Engineer: The target is a DUF1318 domain-containing protein from Dissulfuribacter thermophilus: MFFVGMNYSAFAVDPIKEAKARMLKRIPAILELKQKGIVGENNRGFLELIRQDKRAKKLVDDENRDRRIIYAFISKQQGVSIDVVERLRAKQIRHKARPGEWLQDQTGRWYKKR

The starting binder is an antibody Fv, numbered sequentially along each chain: VH: QVQLQESGPGLVAPSQSLSITCTVSGFSLSNSVVNWVRQPPGKGLEWLGMIEKIGSTTYNSALKSRLSISKDNSKSQVFLKMNSLHTDDTARYYCARSQDFYLAYWGQGTTVTVSS VL: DIVLTQSPASLSASVGETVTITCRASGNIDDDLAWYQQKQGKSPQLLVYYASKLADGVPSRFSGSGSGTQYSLKINSLQPDDFGSYYCQHFYEPPYTFGGGTKLEIK

The two are predicted to dock like this:
Amino acid sequence: MFFVGMNYSAFAVDPIKEAKARMLKRIPAILELKQKGIVGENNRGFLELIRQDKRAKKLVDDENRDRRIIYAFISKQQGVSIDVVERLRAKQIRHKARPGEWLQDQTGRWYKKR
Amino acid sequence: QVQLQESGPGLVAPSQSLSITCTVSGFSLSNSVVNWVRQPPGKGLEWLGMIEKIGSTTYNSALKSRLSISKDNSKSQVFLKMNSLHTDDTARYYCARSQDFYLAYWGQGTTVTVSS
Amino acid sequence: DIVLTQSPASLSASVGETVTITCRASGNIDDDLAWYQQKQGKSPQLLVYYASKLADGVPSRFSGSGSGTQYSLKINSLQPDDFGSYYCQHFYEPPYTFGGGTKLEIK
């Protein structure tokens, strides 16, 4: 969904701040789903279902929507393509992931972090 | 375009094992969920099981002890094995790829007859 | 395991009539239901997903409805091409079982 806003002070909401706030609130649920092996981190910096789970799909879709907002902002701010932002974020996520989490390598193969 | 094609033995004797291959194209098997479904002649559809991206499997509860699903991502192939065949296992066997859980893409199926 | 019970098992109707096929689940499936059409000698084709959403290319005379444990497929203004078998399937939790099917015959 594209943000289209009117410039009223009552509607001067920072979409980046809002996206970050929602992402922060989701962290415990994401960690639980990762630990259960239901979701993993793909090679483009997005969550992806490892096992089919309806409840997890809604959370994944919501989180990825917010991540796209953040990646688009970084892309504009730094003057690089969104593809570059996504790949760099994926690399950071793979580096910081906990042992046992599902990750996707550059060739598209899924593996468990050691 | 997404394609799935089943290949099986046609005729198999009772008590033997069935092996069917689903060859896929137009999508990445390593990032997809593939299901197996069968249909006895003149009867309804029966879900057999699925294999998920990382190779984990789930099976129909009534058939679980006789079924094995595996895949080879490098060959774009999914395999169904069923042991201890009965004549009641005579059916058309399909593979189907999920789209957001739902079976949106089906192969044409292959008929397997279990007979002496 | 969740069991889907379809009714009727078979149905005869004339071209131009409206028919309704039902699918009852043994427990709540929260709209995680699909409908498939299978014409004689062909593979099944997805008609409806999420209980009420039409798959691409499906004519608007088809509609799905229901919630909880009770779901229906309605076919308005039956065409000769609509005869065949219809199946529901749930995706609430594995195993993803099918209903027993409904055979639709044109009078």
């Amino acid at each position: 969904m594209f943000f289209v806003g009117m410039n009223y002070s009552a509607f001067a909401v920072d979409p980046i701040k809002e996206a970050k706030a929602r992402m922060l609130k989701r962290i415990p649920a994401i960690l639980e789903l990762k630990q259960k092996g239901i979701v993993g981190e793909n090679n483009r910096g997005f969550l992806e279902l490892i096992r089919q789970d309806k409840r997890a799909k809604k959370l994944v879709d919501d989180e990825n929507r917010d991540r796209r907002i953040i990646y688009a902002f970084i892309s504009k701010q730094q003057g690089v393509s969104i593809d570059v932002v996504e790949r760099l974020r994926a690399k950071q996520i793979r580096h910081k992931a906990r042992p046992g989490e599902w990750l996707q390598d550059q060739t598209g193969r899924w593996y468990k972090k050691r | 375009q997404v394609q799935l094609q089943e290949s099986g033995p046609g005729l198999v004797a009772p008590s033997q094992s069935l092996s069917i291959t689903c060859t896929v194209s137009g999508f990445s098997l390593s990032n997809s969920v593939v299901n197996w479904v069968r249909q006895p002649p003149g009867k309804g559809l029966e879900w057999l099981g699925m294999i998920e991206k990382i190779g984990s499997t789930t099976y129909n509860s009534a058939l679980k002890s006789r079924l094995s699903i595996s895949k080879d991502n490098s060959k774009s192939q999914v395999f169904l094995k069923m042991n201890s065949l009965h004549t009641d296992d005579t059916a058309r066997y399909y593979c189907a790829r999920s789209q957001d859980f739902y079976l949106a893409y089906w192969g044409q199926g292959t008929t397997v007859t279990v007979s002496s | 395991d969740i069991v889907l019970t379809q009714s009727p098992a078979s149905l005869s109707a004339s071209v131009g009539e409206t028919v309704t096929i039902t699918c009852r689940a043994s427990g709540n499936i929260d709209d995680d239901l699909a409908w498939y059409q299978q014409k004689q000698g062909k593979s099944p084709q997805l008609l409806v997903y999420y209980a009420s959403k039409l798959a691409d290319g499906v004519p608007s005379r088809f509609s799905g409805s229901g919630s909880g444990t009770q779901y229906s497929l309605k076919i308005n203004s039956l065409q000769p091409d609509d005869f065949g078998s219809y199946y529901c399937q749930h995706f609430y939790e594995p195993p993803y079982t099918f209903g027993g099917g409904t055979k639709l015959e044109i009078k």

Where do they meet?

Analyst: The site spans target Glu48 to Lys54, mostly loop, plus helical Lys57 and a patch around Trp102 and Trp110. All structures and binding outcomes here come from computational prediction, not measurement.

Engineer: The first mutant changes heavy-chain isoleucine 54 to glutamine and serine 98 to alanine. Ile54, in CDR-H2, rests against target Ile50 and Trp102; Ser98, in CDR-H3, grazes target Gln52. Is it likely to be stickier?

Analyst: No, it is predicted to be far less sticky, with no reliable pose. Polar glutamine may suit that hydrophobic patch poorly, though the paired swaps blur the cause.

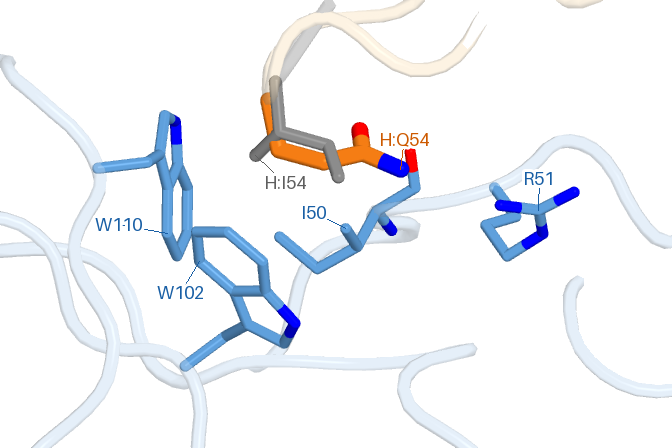
Heavy-chain isoleucine 54 to glutamine near target Ile50, Trp102 and Trp110, with the old side chain gray, the new one orange and target residues blue. In every panel, a dashed line is a polar contact in that particular model; a bond that most other predictions lack is treated as absent in the text.

Engineer: Take heavy-chain isoleucine 54 to valine, with serine 56 to threonine. Ser56 only brushes target Arg51. A gain or a loss?

Analyst: A predicted gain, making this the running best. Val54 keeps target Ile50 and Trp102 and adds Trp110, while Thr56 settles against Arg51. Heavy-chain Glu52 gains a salt bridge to Arg51, and light-chain Tyr96 a hydrogen bond to target Gln52. The pair may allow a snugger fit, but neither swap alone earns the credit.

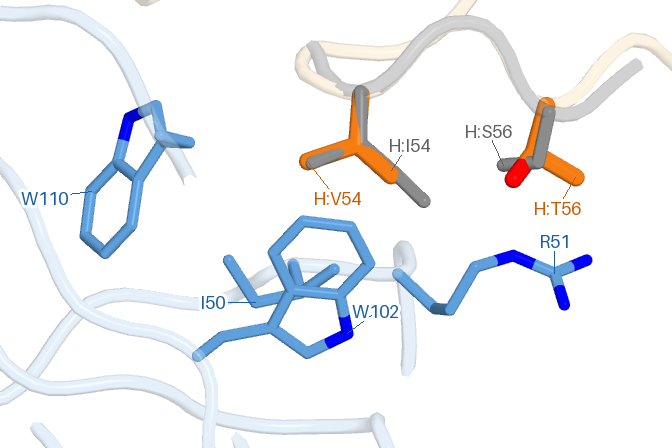
Heavy-chain isoleucine 54 to valine and serine 56 to threonine, with target Ile50, Arg51, Trp102 and Trp110.

Engineer: Heavy-chain Lys53 forms a salt bridge with target Glu48 and a hydrogen bond to the backbone of target Leu49. Which way, if any, does lysine 53 to serine move binding?

Analyst: Sharply downward in the prediction, and the docking becomes uncertain. Serine is probably too small to reach the target or fill the space lysine leaves.

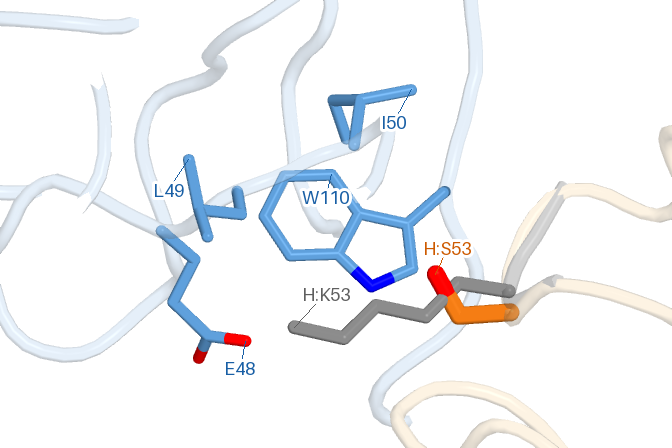
Heavy-chain lysine 53 to serine, overlaid on the earlier pose beside target Glu48, Leu49 and Trp110.

Engineer: Heavy-chain Glu52 lies against target Arg51, pairs with its charge and hydrogen-bonds to the backbone of target Gln52. Does glutamate 52 to asparagine lose or gain affinity?

Analyst: It loses a great deal of predicted affinity, and no dependable complex emerges. Shorter and neutral, asparagine cannot form the salt bridge and may miss the backbone too.

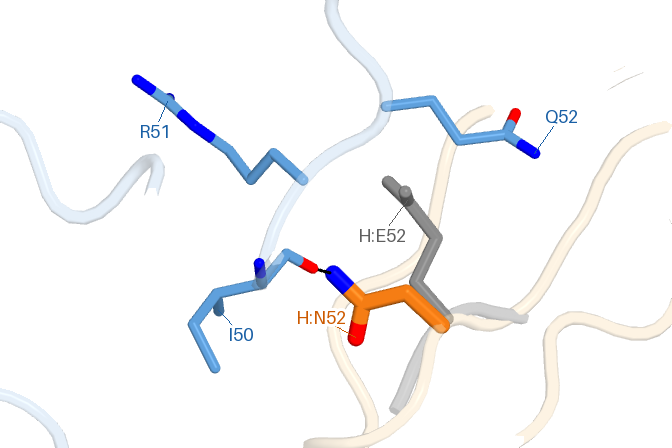
Heavy-chain glutamate 52 to asparagine, with target Ile50, Arg51 and Gln52.

Engineer: Heavy-chain Asp100, in CDR-H3, sits against target Lys57 in a salt bridge. Predict the effect of aspartate 100 to arginine on complex formation.

Analyst: It is predicted to be disfavored. Arginine still touches Lys57 and finds a salt bridge with target Asp61, but it puts two positive charges close together. That repulsion, replacing an attraction, likely outweighs the new pairing.

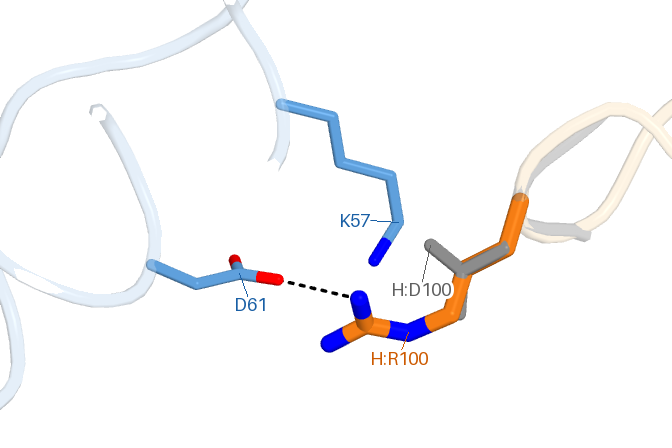
Heavy-chain aspartate 100 to arginine, with target Lys57 and Asp61.

Engineer: I need a binder at least as good as the running best. Does heavy-chain lysine 53 to leucine, at the residue bonded to target Glu48 and Leu49, clear that bar?

Analyst: Yes, it is predicted to surpass it, and becomes the running best. Leu53 trades both polar bonds for packing against target Trp110. The heavy-chain Ser30 backbone now hydrogen-bonds to Trp110, and heavy-chain Phe101 reaches target Lys54, although light-chain Tyr96 loses its hydrogen bond. Given serine's result, position 53 seems to need bulk more than charge.

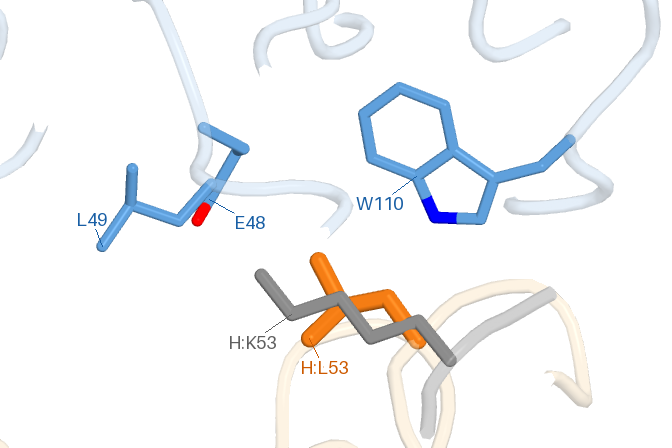
Heavy-chain lysine 53 to leucine, with target Glu48, Leu49 and Trp110.

Engineer: Is heavy-chain serine 98 to alanine, by itself, likely to make the binder stickier? The serine still just skims target Gln52.

Analyst: No, predicted binding is about unchanged, so Ser98 stays. Alanine makes the same faint contact, suggesting the hydroxyl matters little. That points to glutamine as the first mutant's problem, though the background differs.

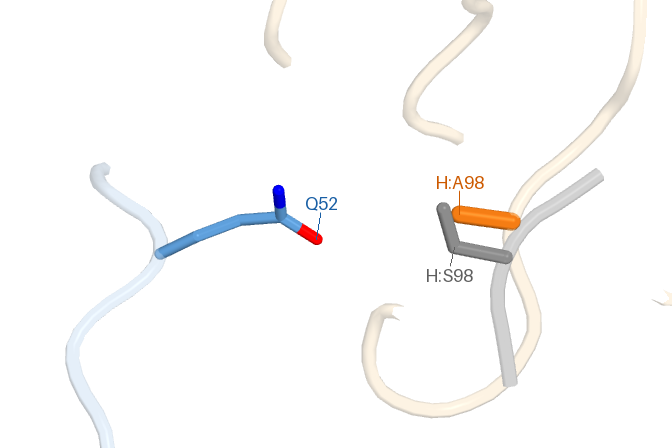
Heavy-chain serine 98 to alanine, beside target Gln52.

Engineer: Heavy-chain Phe101, in CDR-H3, nestles among target Leu49, Gln52, Asp53, Lys54 and Lys57. Is phenylalanine 101 to aspartate a gain or a loss?

Analyst: A large predicted loss, with no trustworthy placement. Despite the nearby lysines, a small acid probably cannot replace the ring's broad surface, and target Asp53 may repel it.

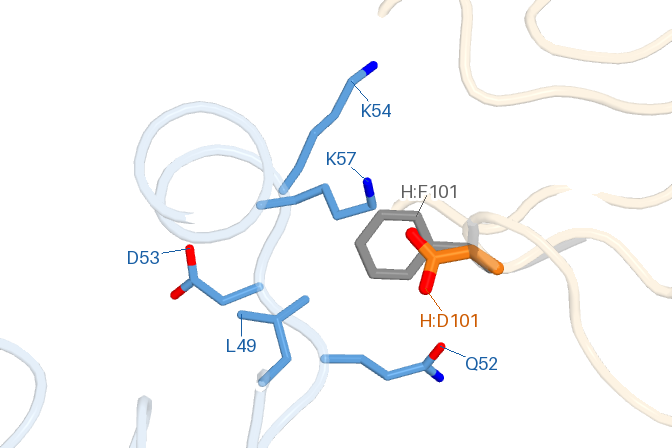
Heavy-chain phenylalanine 101 to aspartate, overlaid on the earlier pose with target Leu49, Gln52, Asp53, Lys54 and Lys57.

Engineer: What about heavy-chain aspartate 100 to tyrosine with phenylalanine 101 to tyrosine? Both original residues touch target Lys57. In what direction does binding move?

Analyst: Far downward, as modelled, and the pose is unresolved. Tyr100 cannot keep the salt bridge, and Tyr101 adds a hydroxyl where room may be tight. Either could be responsible.

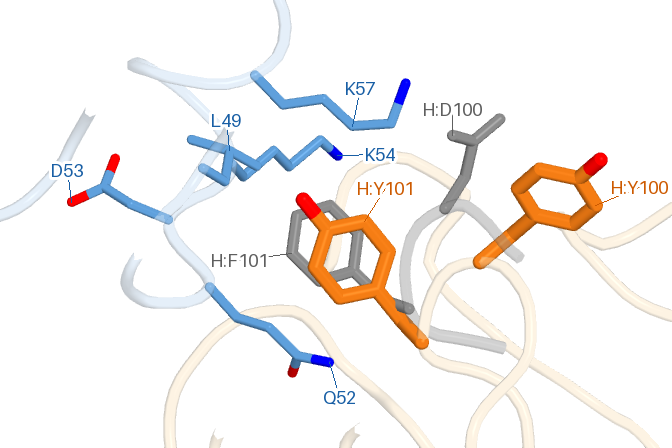
Heavy-chain aspartate 100 to tyrosine and phenylalanine 101 to tyrosine, with target Leu49, Gln52, Asp53, Lys54 and Lys57.

Engineer: At the same spot between target Leu49 and Lys57, does heavy-chain phenylalanine 101 to leucine lose or gain affinity?

Analyst: It is expected to lose heavily, again without a credible pose. Hydrophobicity alone seems insufficient; the size and flat shape of phenylalanine probably matter.

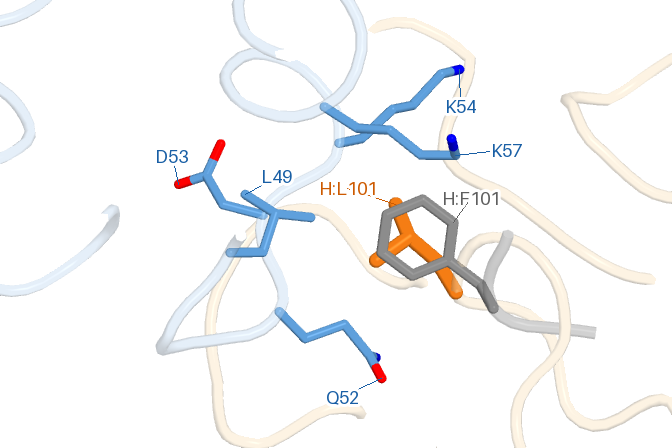
Heavy-chain phenylalanine 101 to leucine, with target Leu49, Gln52, Asp53, Lys54 and Lys57.

Engineer: In CDR-L1, light-chain Asp30 hydrogen-bonds to target Lys54 through its backbone, and Asp32 lies against that lysine in a salt bridge. Predict the outcome of aspartate 30 to serine with aspartate 32 to phenylalanine.

Analyst: Complex formation is predicted to be favored, and this becomes the running best. Ser30 has no lasting target contact, while Phe32 and light-chain Tyr92 both press against Lys54. Aromatic rings can cover a lysine's hydrocarbon stem, which may repay the lost salt bridge, though the swaps' shares are unknown.

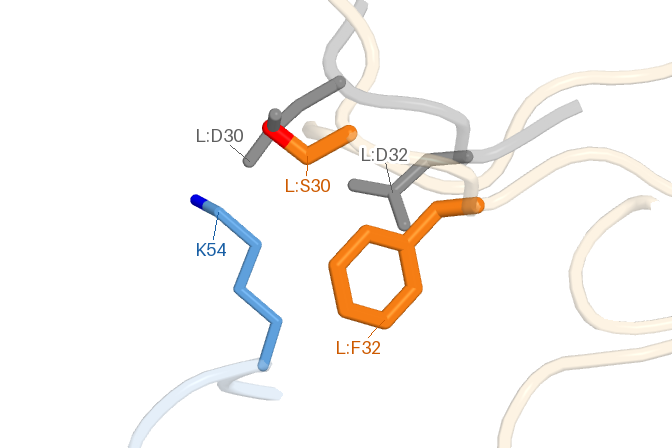
Light-chain aspartate 30 to serine and aspartate 32 to phenylalanine, around target Lys54.

Engineer: Heavy-chain Leu53 now touches target Glu48 and Trp110, and light-chain Phe32 covers target Lys54. Does heavy-chain leucine 53 to valine with light-chain phenylalanine 32 to glutamine at least match the running best?

Analyst: No, it is predicted to fall far short. Val53 keeps only Trp110, with heavy-chain Asn31 taking up Glu48, and light-chain Gln32 still touches Lys54. Heavy-chain Phe101 loses target Leu49, and light-chain Tyr92 loses Lys54. Smaller side chains may loosen both regions, but the blame cannot be divided.

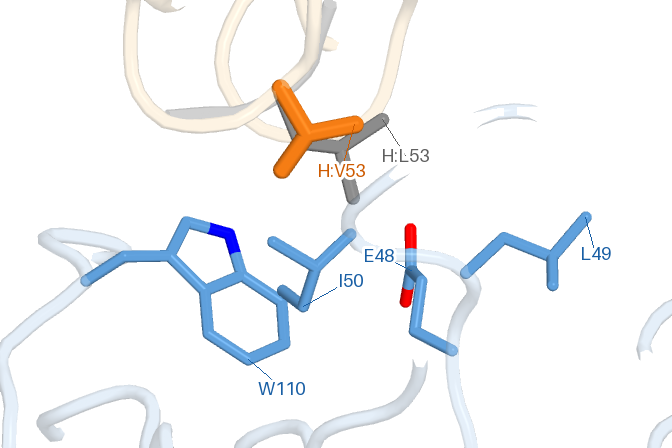
Heavy-chain leucine 53 to valine, with target Glu48, Leu49, Ile50 and Trp110.

Engineer: Light-chain Tyr92, in CDR-L3, leans on target Lys54. Is tyrosine 92 to serine likely to make the binder stickier?

Analyst: Yes, it is predicted to be stickier, and is now the running best. Ser92 hydrogen-bonds to Lys54. With light-chain Phe32 already packed there, a small polar partner may serve the lysine better than another ring.

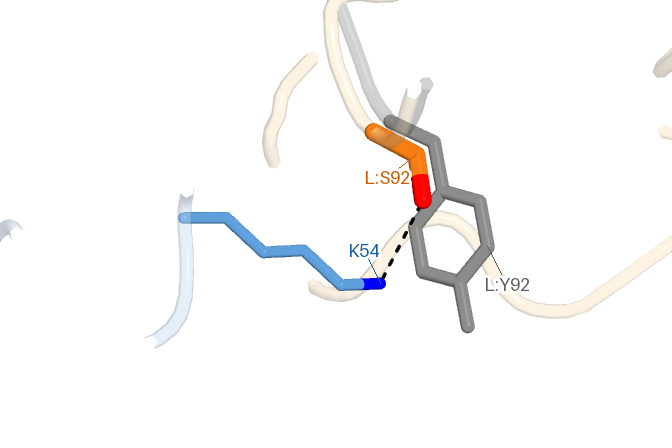
Light-chain tyrosine 92 to serine, beside target Lys54.

Engineer: Consider heavy-chain aspartate 100 to tyrosine with light-chain asparagine 28 to aspartate. Asp100 pairs with target Lys57, and Asn28 scarcely meets target Lys54. A gain or a loss?

Analyst: A large computed loss, with no settled binding mode. Asn28 is peripheral, and every mutant lacking Asp100 fares worse, so the missing salt bridge is the likelier cause, though that swap is not isolated.

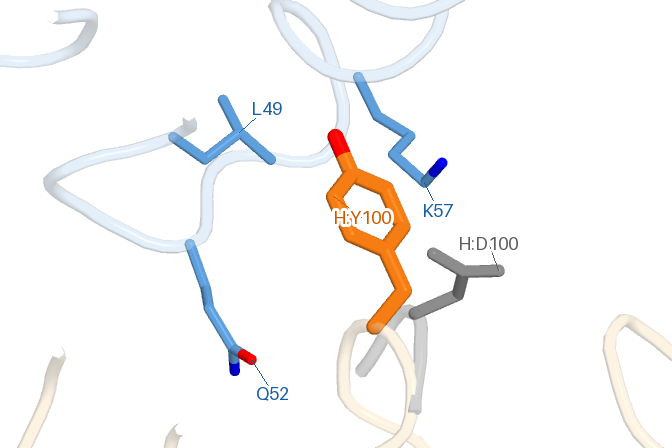
Heavy-chain aspartate 100 to tyrosine, overlaid on the earlier pose with target Leu49, Gln52 and Lys57.

Engineer: Heavy-chain Val33, in CDR-H1, packs against target Gln52, and light-chain Tyr96 again hydrogen-bonds to it. Which way does binding move with heavy-chain valine 33 to threonine and light-chain tyrosine 96 to proline?

Analyst: Steeply downward in the prediction, leaving no convincing pose. Threonine makes a nonpolar contact more polar, while proline removes the hydroxyl and may reshape CDR-L3. Either or both could unsettle the fit around Gln52.

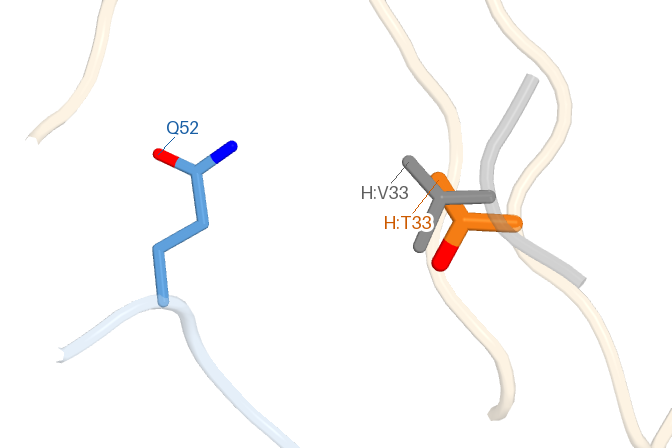
Heavy-chain valine 33 to threonine, beside target Gln52.

Engineer: Which design is best overall?

Analyst: The one with heavy-chain Leu53, Val54 and Thr56 and light-chain Ser30, Phe32 and Ser92. It is predicted to bind far better than the start, with a confidently modelled interface: VH: QVQLQESGPGLVAPSQSLSITCTVSGFSLSNSVVNWVRQPPGKGLEWLGMIELVGTTTYNSALKSRLSISKDNSKSQVFLKMNSLHTDDTARYYCARSQDFYLAYWGQGTTVTVSS VL: DIVLTQSPASLSASVGETVTITCRASGNISDFLAWYQQKQGKSPQLLVYYASKLADGVPSRFSGSGSGTQYSLKINSLQPDDFGSYYCQHFSEPPYTFGGGTKLEIK

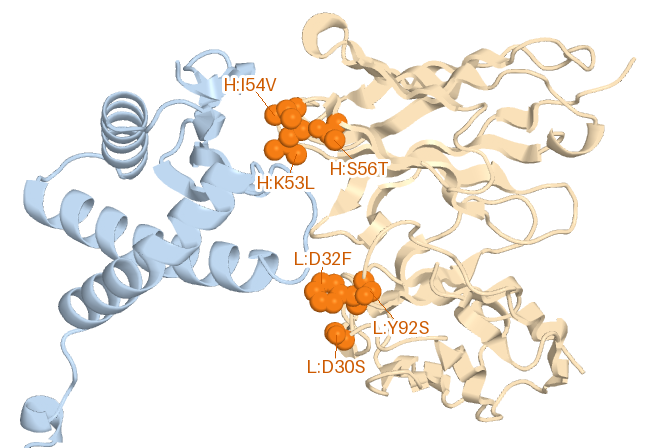
The final complex, with the target pale blue, the binder pale orange and side chains that differ from the start as orange spheres.

Engineer: So what does this target want from a binder?

Analyst: On the heavy chain, the predictions favor acids at 52 and 100, facing target Arg51 and Lys57, and phenylalanine at 101. They favor nonpolar side chains toward the target's tryptophans, leucine at 53 and valine at 54, with threonine at 56 against Arg51. Target Lys54 appears best served by a ring at light-chain 32 and a small hydrogen-bonding residue at 92. Heavy-chain Val33 and light-chain Tyr96 look worth keeping around target Gln52.

The predictions argue against removing either heavy-chain acid, placing positive charge beside target Lys57, replacing heavy-chain Phe101, shrinking heavy-chain 53 to serine and, less certainly, making heavy-chain 54 polar.